The target is a site-specific integrase from Aliarcobacter butzleri.

Target sequence: MKKKKFTKIRENITEVEYQKLLIYLNGKEDLTTNTKNNLRKTFILLFFTGMRVNEVKQLKIKDINIIFEKEELIIVTHKTRKERKLFFSKEAIKQIKKHFVFDDNSKDEDFIITTKGNPLKTPNSSTFIAKVNSFIQEVLGHRYSSHSFRAE

Starting nanobody sequence: QVQLVETGGGLVQAGGSLRLSCVASGGTSNIFIMGWFRQAPGKERDFVAGILVVFGSTYYQDSVKGRFTISRDNAKNTVYLQMNSLKPEDTAVYYCKAEPVPSGGGGEVYDVWGRGTLVTVSS

The predicted pose of the binder on its target:
């Protein structure tokens, strides 16, 4: 019987590895301000919520308000239009509030992940997902991806 | 807005030590990461060491690991870089950097830099 050998085994991201992503991102001088802001926001949300990158990318301020109020969010996938209900612990919400500043100028329809800082625009999903995964692999190695945030 | 001032640079013999200080003022409760960078003549600015303010966790460039220590004094809003076993290759202008907590809305958040302090290590 022939056993197929995988060249990539996903690792669950520890708090130390998550912090390494943030510190390494801090040291990157070749990224635009918009890209650095988007990656930082994404890593914070992935780590504390276990959301998928495509779900984080679609978040708006109104979704954050629902999470804070109800500790849950219903996400509709664009491709299948199927609903996915997410639950958020009080600790996850506390960490989100600690790691983000939400000011009075924010509007319900504003995206969290923006194009060139424009709150009405969000980058292409496949391009953004690839950028996130590429950065994770650069810092932590080929065994890691955005899926490494969702285990456990 | 956060303002950063570096002190402690100077001339030192190889093998010597220096302690750099970065005093942060204004808005310091909104700081996510503080770090040290350096720029040698004719080279790009390089990361040296960083501290995640919320966690207290530290991270170092491999070439300075074991020789340099970053630390923070919360009461003084000051970040330090203790530099031991200095080498001529450590000669550079050292900059302090602060990254504010990201905006949850559409606004962009910009890094804040100090003016730099010169470190010269003679052989």

All structures and binding outcomes here are computed rather than measured, and may be mistaken.

## Design 1: L52→V

L52→V makes the nanobody less likely to bind, by the model, so the starting design remains the incumbent, the best so far. In CDR2, L52 rests against Q19, L22 and I23 of a target helix, whereas valine reaches only I23. Both side chains are hydrophobic, which suggests that leucine's extra reach matters.

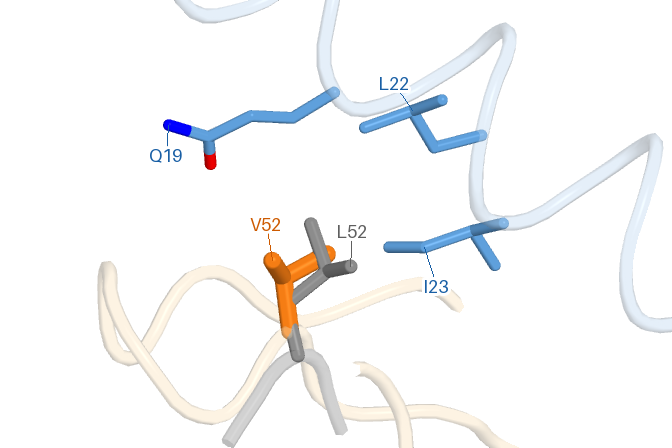
L52→V beside target Q19, L22 and I23, with the old side chain gray, the new one orange and target residues blue. Each close-up shows one of several predicted models, with close polar atoms joined by dashes; only those that persist from model to model count as bonds in the text.

## Design 2: E108→G

The model also rates binding less likely with E108→G. In CDR3, E108 lies against target T33, N34 and G117 and hydrogen-bonds to the G117 backbone. Glycine gives up these contacts and only grazes target N37. The salt bridge from binder R45 to target E29 disappears too, so the cost may extend beyond the loop.

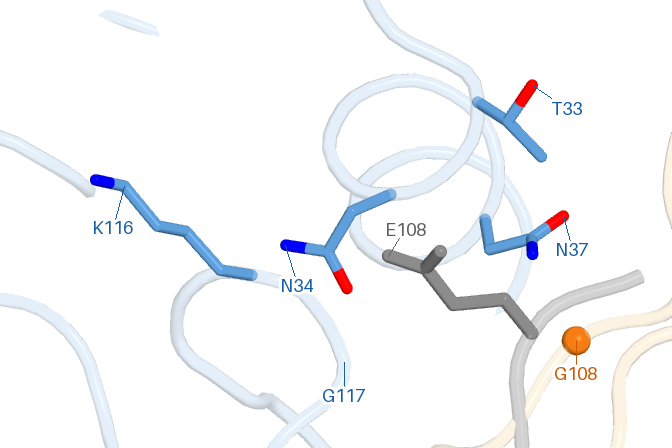
E108→G near target T33, N34, N37 and G117.

## Design 3: G106→T + D111→N

With G106→T + D111→N, both in CDR3, predicted binding is far less likely. In the incumbent, G106 skims target F111, T114, G117 and P119, while D111 pairs with target K36. The variant has no reliable bound structure, and either added bulk or lost charge could be responsible.

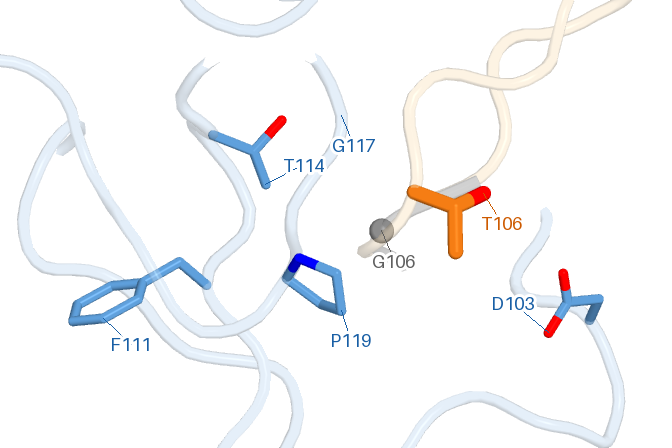
G106→T near target F111, T114, G117 and P119.

## Design 4: G106→L

G106→L alone leaves the nanobody far less likely to bind in the model, which cannot place it with confidence. Glycine's faint contacts do not explain so large an effect. The loop may need its small size, or backbone angles that other residues adopt poorly.

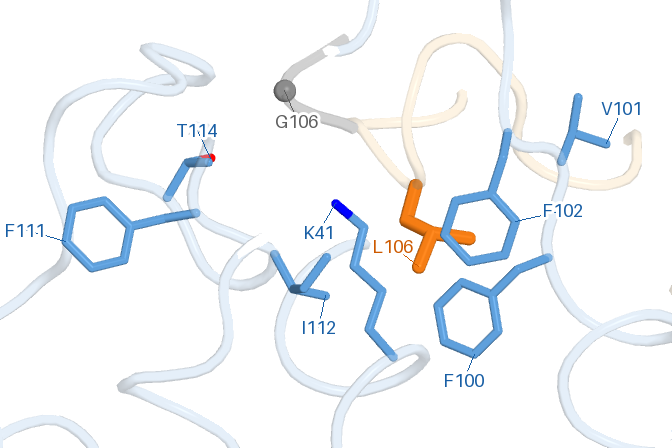
G106→L laid onto the earlier design's pose, near target K41, F100, F111 and T114.

## Design 5: G104→K + Y110→F

The CDR3 pair G104→K + Y110→F is far less likely to bind, by the model. Originally, G104 makes a backbone hydrogen bond with target V101, and Y110 leans on target T33. No dependable pose emerges for the variant. Lysine may bring charge into nonpolar surroundings, but its effect cannot be separated from the loss of tyrosine's hydroxyl.

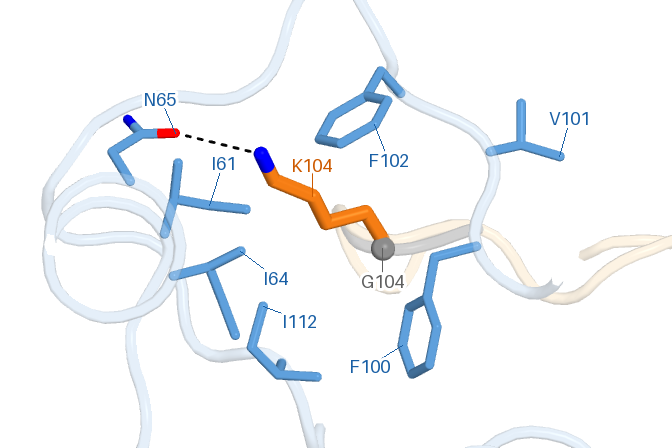
G104→K near target I64, F100, V101, F102 and I112.

## Design 6: L52→E + G106→L

L52→E + G106→L makes predicted binding far less likely and leaves the pose uncertain. Glutamate puts a charge where L52 meets the hydrophobic target residues L22 and I23, which is plausibly costly. However, G106→L is very damaging alone, so little can be concluded about position 52.

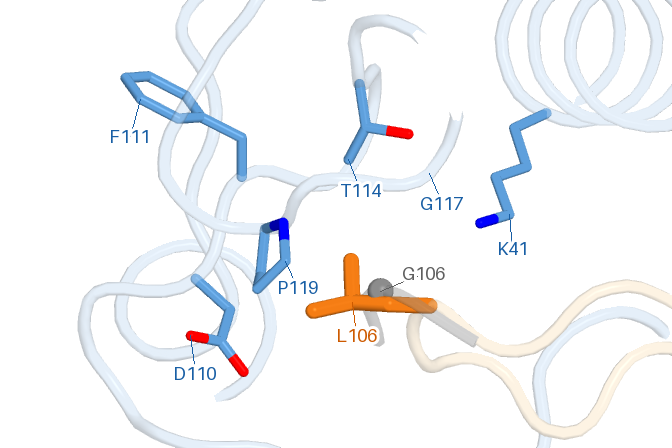
G106→L near target F111, T114, G117 and P119.

## Design 7: G106→I

By the model, G106→I is far less likely to bind as well. Glycine's light touch on the target again gives way to an unresolved complex. Leucine and isoleucine branch differently yet fare alike, suggesting that the difficulty is having a bulky side chain here at all.

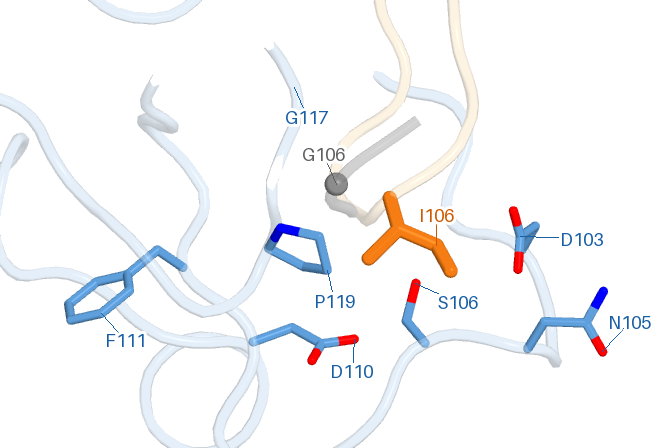
G106→I near target D110, F111, G117 and P119.

## Design 8: F55→W + S103→R

F55→W + S103→R is more likely to bind, by the model, and becomes the incumbent. In CDR2, tryptophan keeps phenylalanine's contacts with target Y18 and Q19 and extends to F48. In CDR3, S103's backbone hydrogen bond to target K41 gives way to a salt bridge between arginine and target D103. The larger ring, the charge pair or both could account for the gain.

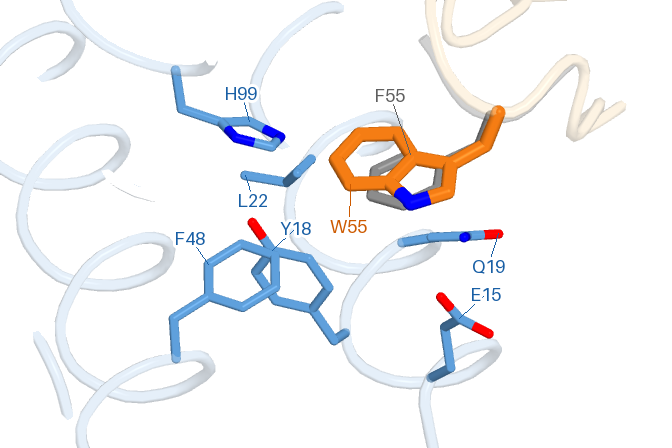
F55→W beside target Y18, Q19 and F48.

## Design 9: G104→L + E108→D

Adding G104→L + E108→D makes predicted binding more likely again, and both mutations carry forward. L104 nestles against target F100, F102 and I112, keeps the backbone hydrogen bond to target V101 and adds one to target D103. The shorter D108 retains a hydrogen bond to target N34 and touches N37, but releases T33 and G117. Covering hydrophobic surface with leucine is an attractive explanation, although neither mutation is tested alone.

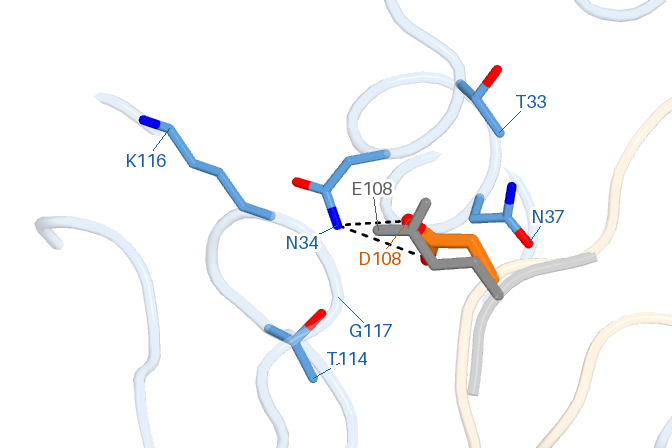
E108→D beside target T33, N34, N37 and G117.

## Design 10: I33→T + R103→K

I33→T + R103→K leaves the modelled likelihood of binding about the same, and the incumbent stays. In CDR1, threonine keeps isoleucine's contact with target N26 but loses L22. Lysine preserves the positive charge and a backbone hydrogen bond to target K41, which R103 makes in this incumbent instead of its salt bridge. Binder E99 regains a salt bridge to target K36, perhaps offsetting lost packing.

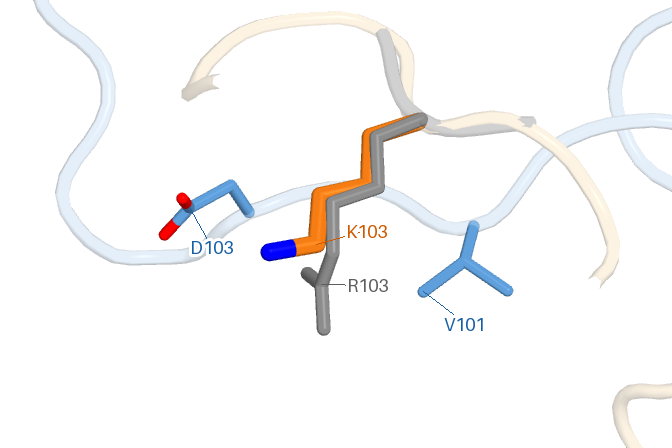
R103→K near target V101 and D103.

## Design 11: L104→E + V109→L

Binding becomes far less likely, by the model, with L104→E + V109→L. No trustworthy pose results. Glutamate would face target F100, F102 and I112, where leucine fits and a charge should be costly to bury. V109 bonds to target N37 through its backbone, but enlarging it could also disturb CDR3.

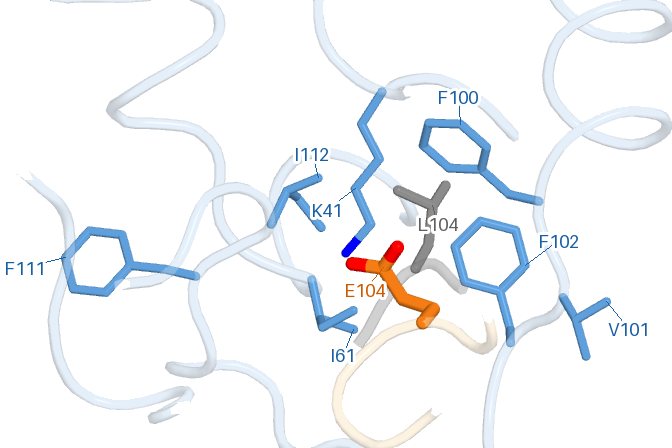
L104→E near target F100, F102 and I112.

## Design 12: W55→Y

W55→Y yields a new incumbent that the model finds more likely to bind. In the outgoing incumbent, tryptophan only brushes target E15, Q19, F48 and H99, a looser fit than in design 8. Tyrosine settles against target Y18, Q19 and H99 and hydrogen-bonds to Y18 and H99. This partly polar site appears to suit an aromatic ring tipped with a hydroxyl.

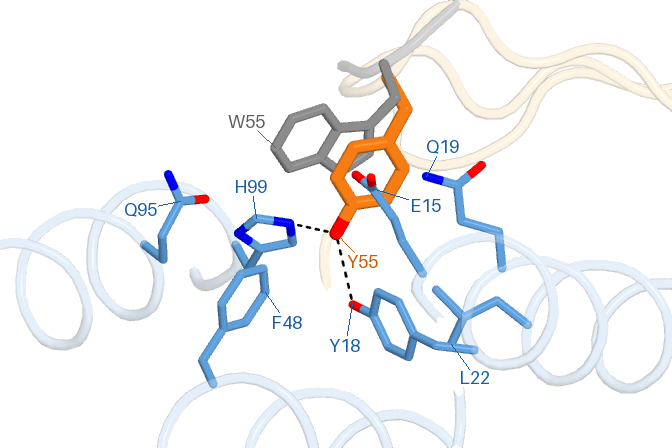
W55→Y beside target Y18, Q19, F48 and H99.

## Design 13: P102→K

P102→K is about as likely to bind as the incumbent, by the model, and is not kept. Lysine retains this CDR3 proline's contacts with target R40, F100 and V101 and adds N37 and K41. Meanwhile, binder R103 and L104 lose their bonds to target D103, so gains and losses may cancel.

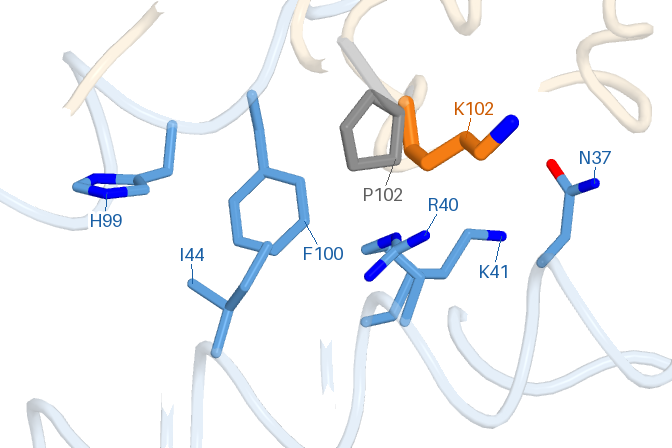
P102→K beside target N37, R40, K41 and F100.

## Design 14: Y55→H + D108→Y

The model judges Y55→H + D108→Y less likely to bind. Histidine loses the hydrogen bonds to target Y18 and H99 and scarcely reaches E15 and Q19. Y108 keeps aspartate's contacts and adds target T33 and G117. The loss at position 55 may outweigh these additions, though the pair leaves that unproven.

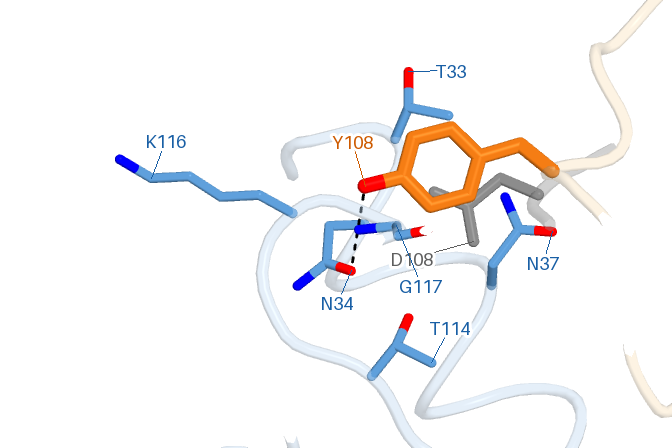
D108→Y beside target T33, N34, N37 and G117.

## Design 15: E99→V + V101→T

With E99→V + V101→T in CDR3, predicted binding is about equally likely, so the incumbent stands. V99 still touches target R40 but forfeits the salt bridge to it and the hydrogen bond to N26. Binder K97 gains a hydrogen bond to target N26, possibly compensating. Threonine, similar in shape to valine, maintains position 101's packing on target F100 and V101.

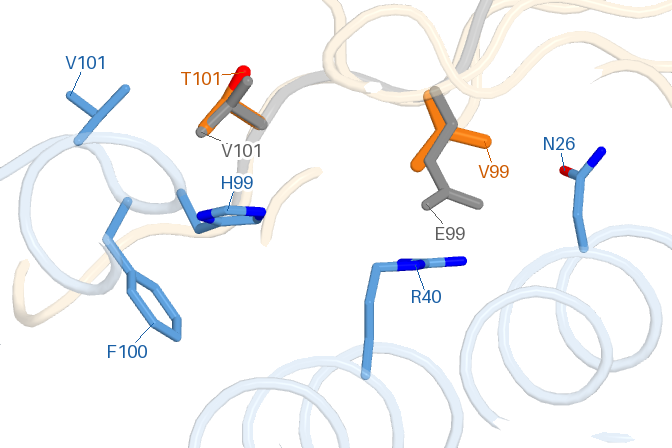
E99→V + V101→T near target N26, R40, F100 and V101.

## Design 16: Y55→E + R103→N

Y55→E + R103→N is less likely to bind, according to the model. Glutamate touches only target Q19, abandoning Y18 and H99. Asparagine keeps the backbone hydrogen bond to target K41 but cannot form a salt bridge with target D103. Either loss could contribute.

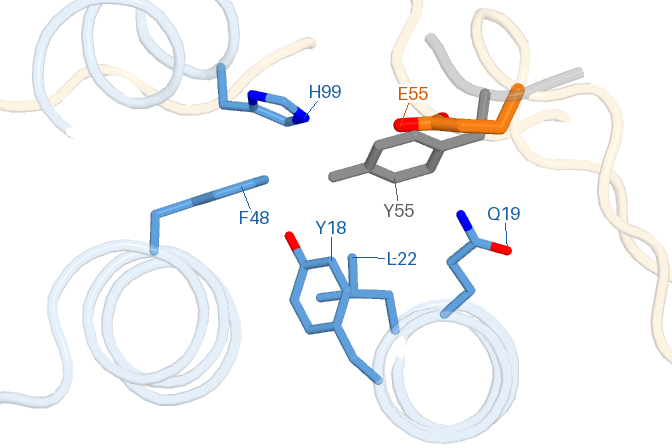
Y55→E near target Y18, Q19 and H99.

## What the predictions favor

The best overall is design 12, which carries F55→Y + S103→R + G104→L + E108→D and is far more likely to bind than the starting nanobody, by the model. Its interface is predicted with confidence.

Final sequence: QVQLVETGGGLVQAGGSLRLSCVASGGTSNIFIMGWFRQAPGKERDFVAGILVVYGSTYYQDSVKGRFTISRDNAKNTVYLQMNSLKPEDTAVYYCKAEPVPRLGGGDVYDVWGRGTLVTVSS

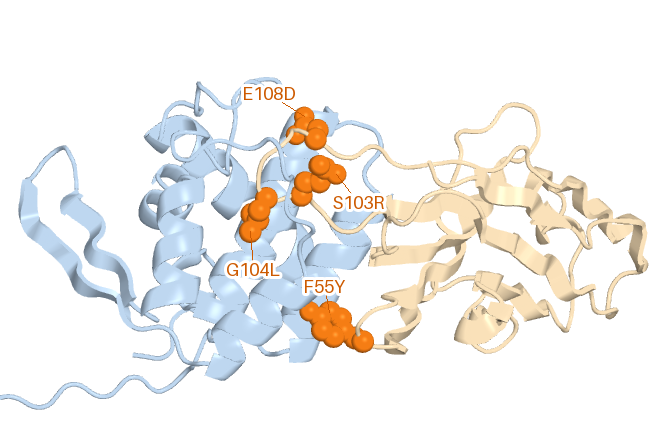
The final complex, with the target pale blue, the binder pale orange and side chains that differ from the start as orange spheres.

Along the target helix bearing Q19, L22 and I23, the predictions favor hydrophobic cover from binder F32, F47 and L52, with leucine preferred to valine at 52. At binder position 55 they favor tyrosine, which both packs and hydrogen-bonds.

In CDR3, the favored combination has leucine at 104 against the hydrophobic patch around target F100, a positive side chain at 103 near target D103, and a hydrogen-bonding side chain at 108 beside target N34. These preferences rest mostly on paired mutations. Binder positions 33, 99, 101 and 102 appear more tolerant.

The predictions argue against replacing G106 or reducing 108 to glycine and, less certainly, against a charge at 104. The loop's glycines are best judged individually, since 104 accommodates the same leucine that 106 does not.